# Mutating a nanobody against bacterial methylmalonyl-CoA epimerase

Target, methylmalonyl-CoA epimerase: MLALDHVGIAVRHLSDAARVYETLLGLTITERYELPAEGVRIAFVRSGAVDLEFLEPVGDGGPLATFLATRGPGLHHVAFRVPDLKAALAAAVAGGATPVEPAPRRGARGSLIAFLHPSTAGGVLVELVER

Starting nanobody, numbered sequentially: QGQLVESGGGLVQPGGSLRLSCADAGSLFRYDVMAWYRQAPGKERELVARITTRGSAKYADFVKGRFTISRDNAKSTLYLQMNSLKPEDTAMYYCARIGLTPFSDQRYWGQGTRVTVSA

Predicted structure:
Amino acid sequence: MLALDHVGIAVRHLSDAARVYETLLGLTITERYELPAEGVRIAFVRSGAVDLEFLEPVGDGGPLATFLATRGPGLHHVAFRVPDLKAALAAAVAGGATPVEPAPRRGARGSLIAFLHPSTAGGVLVELVER
Amino acid sequence: QGQLVESGGGLVQPGGSLRLSCADAGSLFRYDVMAWYRQAPGKERELVARITTRGSAKYADFVKGRFTISRDNAKSTLYLQMNSLKPEDTAMYYCARIGLTPFSDQRYWGQGTRVTVSA
């Protein structure tokens, strides 16, 4: 069975997430990544076996900035662990999923990842992450 | 994701008009936020305009009402109507699909069409 690895949450500022999740819910930011060339700052918060991945855009023109401008802050994607990304991706494609290119790619933490187009899952952006 | 193929560029006098088109060979065009970027020699690519799946547009400040982005989801085609062209609009113009992932390197580019504005 595939385990849920993390939930991606788009925010205008990582400090908004810190205020809610650290102050109100007692959760701690466990990792931070500054990826300006990729247009994003990321903070992870662990909740049990699952991470929350907070995503702040850098700059105005990229996909995350566009998400915020059009949909507002909120849930962005869900990610599932797979032991072998190439095999899982091939199986998903055979089952009718459409990968979002480039696939595979490296995620913020260095794992191989791939995203499946939300038309695949009724409007939900799904990530597969090799762990 | 299908290939993006731009057309409609060319040589035009200052004050003139061009209409750029971008055909998306893929079946998922209607799910994507689409954009036009441009790149003059020696400069970085810069956003010209973007348009959401429902037709809401945003323009770079330098456009100043001179350009109009539009889309035809039935034909999987993106357009840029460029009016009142100036020499500083000379650039390679690229169609782009703005990606769905968090990462800005997920923009998907066409090969470009050249616009030259000269007297």

Every structure and binding outcome here comes from prediction, not measurement.

## V33Y and D105Q

Problem: Does V33Y with D105Q favour binding or disfavour it?

Solution: The prediction disfavours it, so the start remains the running best. Originally, binder V33 in CDR1 rests against target T66, and binder D105 in CDR3 forms a salt bridge with target R105. The variant cannot be placed reliably. Added bulk or lost charge could be responsible.

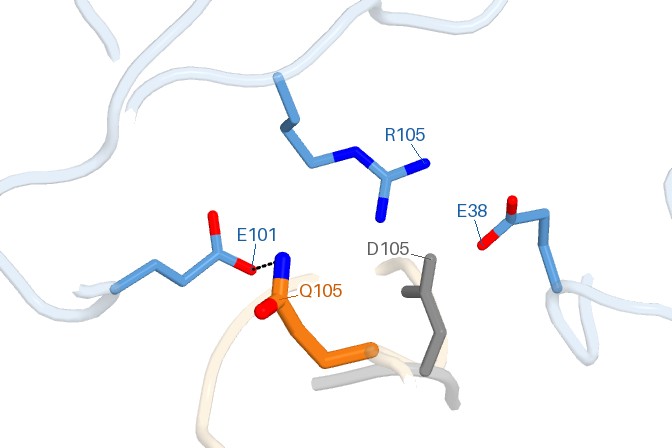
Binder mutation D105Q, with the old side chain gray, the new one orange, and target E38, E101 and R105 blue. Each close-up shows one of several predicted models, with close polar atoms joined by dashes; the text goes by what most predictions agree on, which may be fewer bonds.

## P102L and Y108G

Problem: Does the P102L, Y108G variant still hold onto the target as well as before?

Solution: No, it is predicted to hold on less well. In the running best, binder P102 sits against target L55, H76 and F115, while binder Y108, also in CDR3, meets target E101. No dependable pose emerges, and either mutation could be at fault.

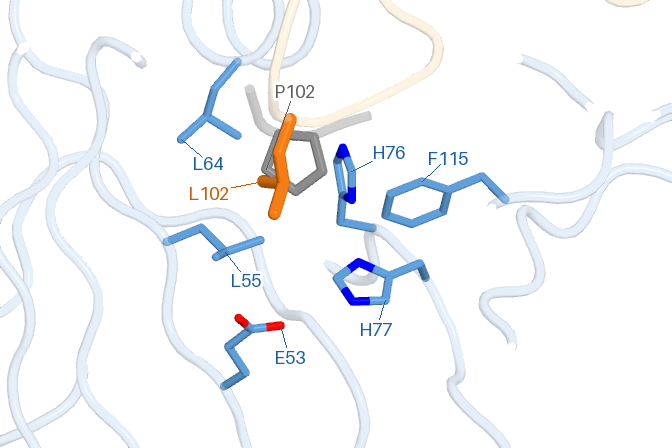
P102L beside target L55, H76, H77 and F115.

## F103K

Problem: What is your best estimate: does F103K strengthen, weaken or preserve binding?

Solution: It weakens binding greatly, by this estimate. Binder F103 in CDR3 lies against target E38, V40, R105 and F115. The lysine variant has no trustworthy pose. Plausibly it loses the ring's packing and brings an unwelcome positive charge near target R105.

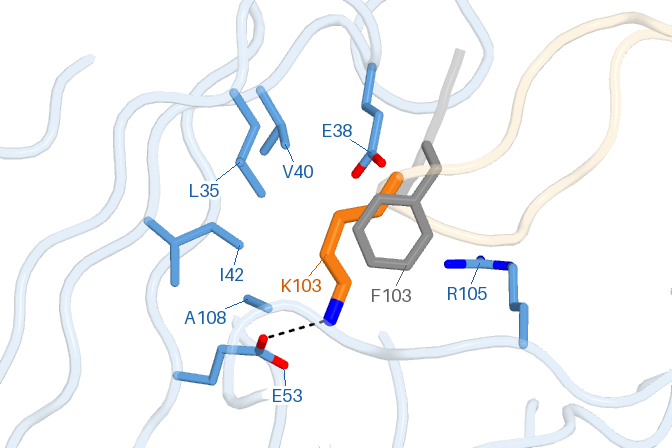
F103K among target E38, V40, I42 and R105.

## P102G

Problem: Might the P102G variant be expected to bind more poorly?

Solution: Yes, much poorer binding is expected, with no convincing pose. This single mutation isolates the value of binder P102. Glycine removes the ring that fits against target L55, H76 and F115 and frees the backbone, so both packing and loop shape probably suffer.

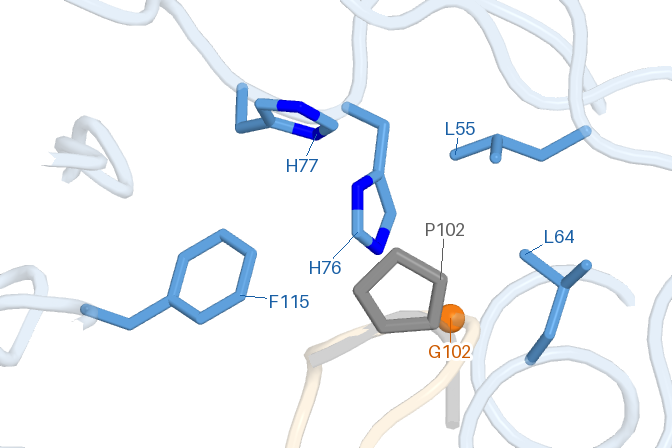
P102G with target L55, H76 and F115.

## L100E and S104R

Problem: Does the CDR3 pair L100E and S104R favour binding or disfavour it?

Solution: Neither, the prediction suggests, and the running best stays. Like the leucine, binder E100 contacts target H117 and P118 and hydrogen-bonds through its backbone to target H76. It adds a salt bridge to target R71 and contact with L125. Binder R104 keeps the backbone bond to target E38 and adds a bond to the backbone of target D60. The cost of stripping water from charged groups may offset these gains.

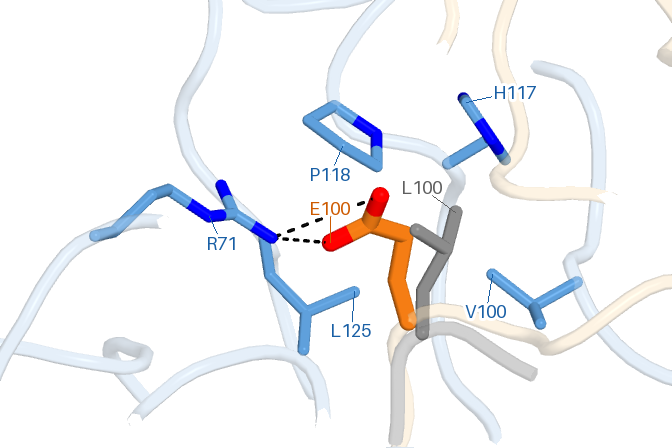
L100E near target R71, H117, P118 and L125.

## L100V and P102I

Problem: With L100V and P102I, does the nanobody hold on as well as before?

Solution: No, its predicted hold is weaker. The binder loses the leucine beside target H117 and P118 and the proline beside target F115, and its placement becomes uncertain. Both replacements are hydrophobic, which suggests that shape matters too at one or both positions.

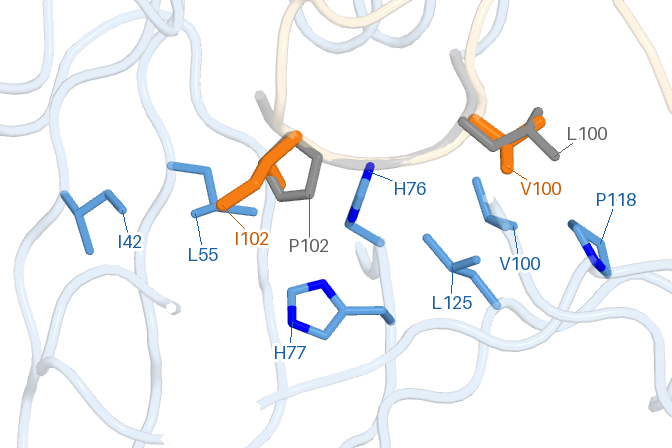
P102I and L100V with target L55, H76, P118 and L125.

## T101D and F103N

Problem: Would you estimate that T101D with F103N strengthens, weakens or preserves binding?

Solution: It roughly preserves binding, by this estimate, and is not kept. Binder T101 in CDR3 contacts target V100 and F115, whereas the aspartate retains F115 and forms a salt bridge with target R105, which binder D105 gives up. Binder N103 keeps only target V40 from the ring's partners. An aromatic residue at 103 thus seems dispensable in some settings.

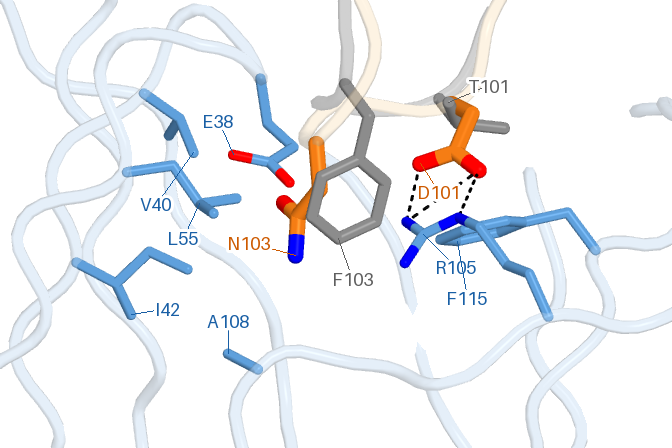
F103N and T101D with target V40, R105 and F115.

## L28S and P102S

Problem: Might L28S with P102S be expected to make binding poorer?

Solution: Yes, far poorer binding is expected. Binder L28 in CDR1 originally leans on target T98 and H117, and the variant yields no reliable pose. Losing the proline may be enough, as with P102G, though the smaller residue at 28 could contribute.

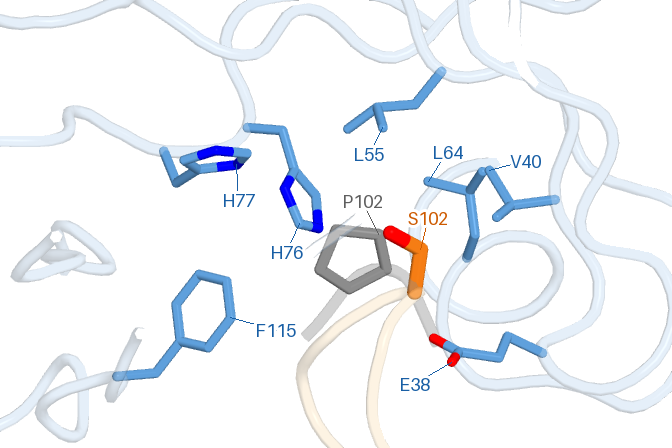
P102S near target L55, H76, H77 and F115.

## F103T

Problem: Does F103T alone favour binding or disfavour it?

Solution: It disfavours predicted binding, leaving the start as the running best. The new contacts cannot be determined, but threonine is probably too small to replace the ring against target E38, V40, R105 and F115 in this design.

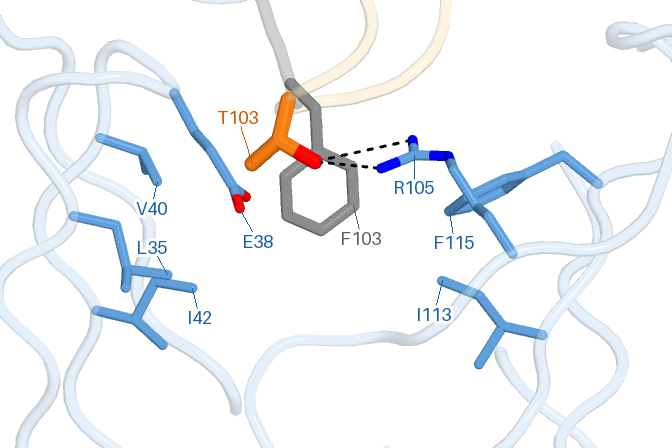
F103T beside target E38, V40, R105 and F115.

## G99A and S104R

Problem: Does the G99A, S104R variant still hold onto the target as well?

Solution: Yes, and it is predicted to hold even better, becoming the running best. Binder position 99 in CDR3 goes from grazing target P63 to grazing target V100 and H117. Binder R104 trades the backbone bond to target E38 for a salt bridge with target E101, despite lying near the positive target R105.

The pose shifts. Binder Y31 gains target P118 and G123, and binder D32 hydrogen-bonds to target H117, while binder V33, Y37 and I98 lose contacts with target T66, G61 and P63, respectively. This repositioning may explain the gain, but neither mutation is tested alone.

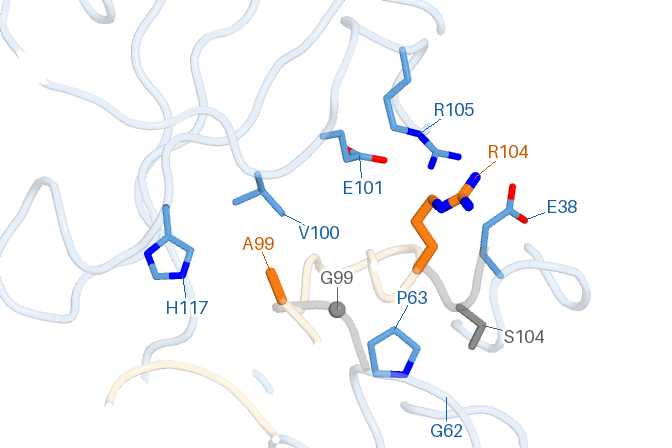
S104R and G99A with target E38, P63, E101, R105 and H117.

## D32S and Y108Q

Problem: By your best estimate, do D32S and Y108Q strengthen, weaken or preserve binding?

Solution: They weaken it sharply, by this estimate. In the running best, binder D32 in CDR1 hydrogen-bonds to target H117, and binder Y108 to the backbone of target V100. Shorter side chains may not reach these partners, although no credible pose is available to check.

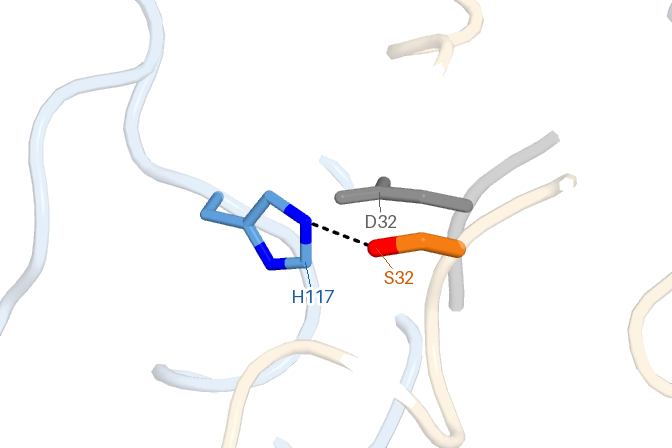
D32S beside target H117.

## T53L and Y108F

Problem: Might the T53L, Y108F variant be expected to bind more poorly?

Solution: Yes, poorer binding is expected. Binder position 53 in CDR2 only skims target T70, and as leucine also R71. Binder F108 lacks the hydroxyl and loses the hydrogen bond to the backbone of target V100. That loss is the likelier cause, though T53L cannot be excluded.

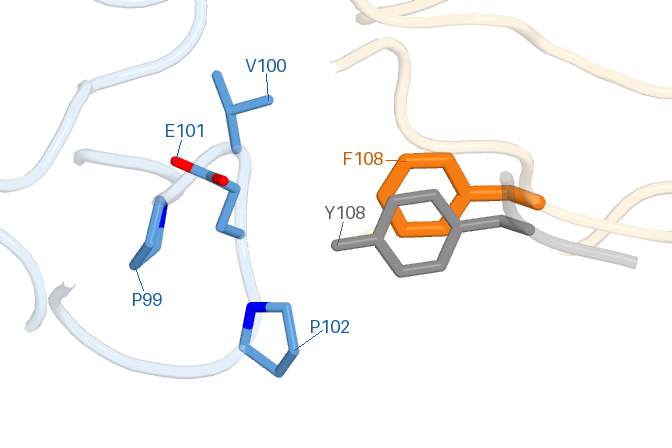
Y108F near target P99, V100 and E101.

## L100Q

Problem: Does L100Q favour binding or disfavour it?

Solution: It favours predicted binding and joins the running best. In the shifted pose, binder L100 rests on target P63 and T66, and glutamine does the same. Elsewhere, binder T52 and F103 lose contact with target T70 and I113, respectively. The contacts do not explain the improvement.

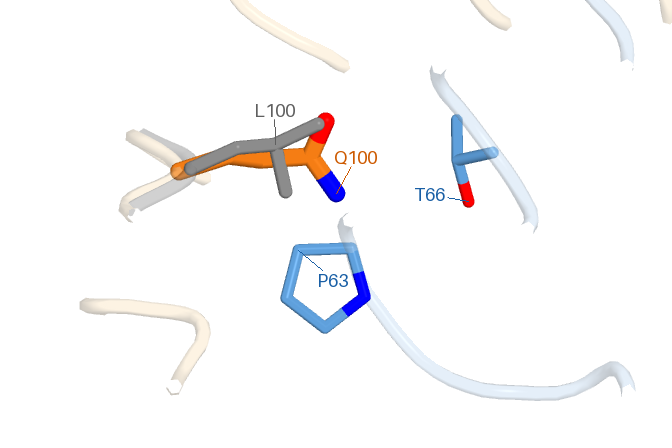
L100Q with target P63 and T66.

## L28Y and F103T

Problem: Does the L28Y, F103T variant hold onto the target as well as before?

Solution: Yes, its modelled hold is better still, and both mutations are kept. Binder Y28 retains the packing against target T98 and H117 and adds a hydrogen bond to T98. Binder T103 gives up target I42 and F115, stays against E38 and V40, and hydrogen-bonds to target R105, as binder T101 now does too.

F103T alone is unfavourable in the starting design. Either the altered setting suits threonine, or L28Y outweighs its cost.

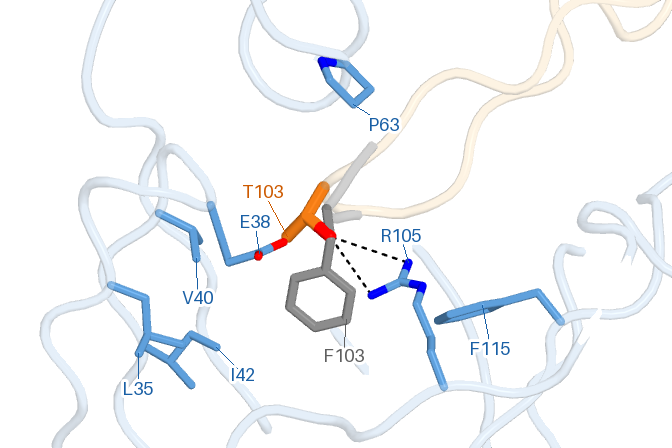
F103T among target E38, V40, I42, R105 and F115.

## P102N and Y108A

Problem: Could you estimate whether P102N with Y108A strengthens, weakens or preserves binding?

Solution: It weakens binding severely, by this estimate, and gives no reliable pose. The binder loses both the proline against target H76, H77 and F115 and the tyrosine bonded to the backbone of target V100. Both losses may matter.

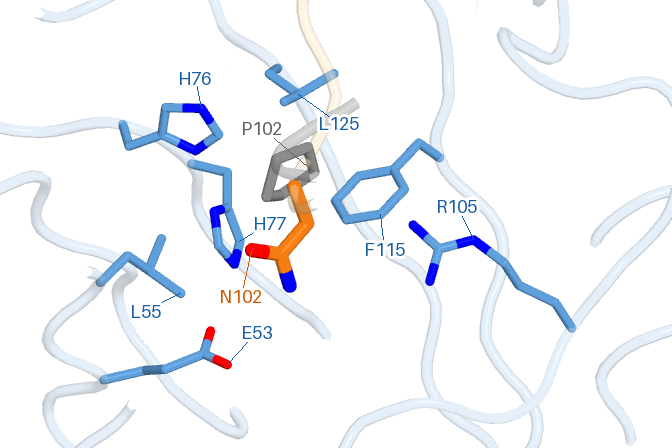
P102N with target H76, H77 and F115.

## What this target wants from a binder

The best design overall carries L28Y, G99A, L100Q, F103T and S104R, and is predicted to bind far better than the start, with a confidently modelled interface.

Final sequence: QGQLVESGGGLVQPGGSLRLSCADAGSYFRYDVMAWYRQAPGKERELVARITTRGSAKYADFVKGRFTISRDNAKSTLYLQMNSLKPEDTAMYYCARIAQTPTRDQRYWGQGTRVTVSA

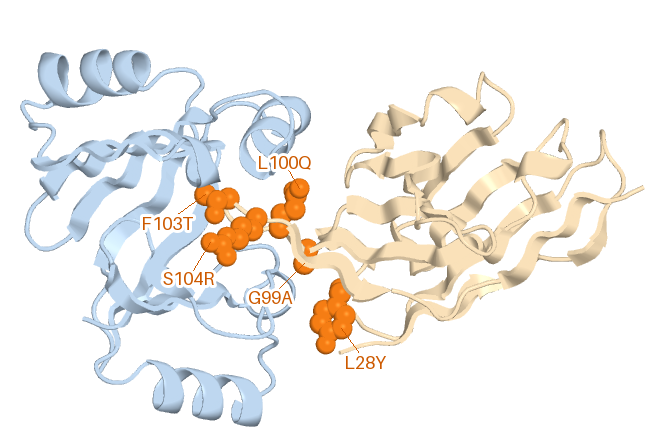
The final complex, with the target pale blue, the binder pale orange and the mutated side chains as orange spheres.

The predictions favour a CDR3 with proline at binder 102, seated against target H76, H77 and F115. Around it they favour polar residues: binder T101 and T103 hydrogen-bond to target R105, and binder Q100 rests on target P63. Alanine at binder 99 is favoured together with arginine at 104, whose final salt bridge is with target E38.

In CDR1, the favoured design surrounds target H117 with binder Y28, Y31 and D32, combining aromatic packing with hydrogen bonds. At binder 108, tyrosine seems preferred because its hydroxyl reaches the backbone of target V100, although this position is only mutated in pairs.

The predictions disfavour every variant that replaces binder P102 or Y108, as well as V33Y with D105Q. At binder 103, they argue against lysine and accept a small polar residue only alongside other mutations.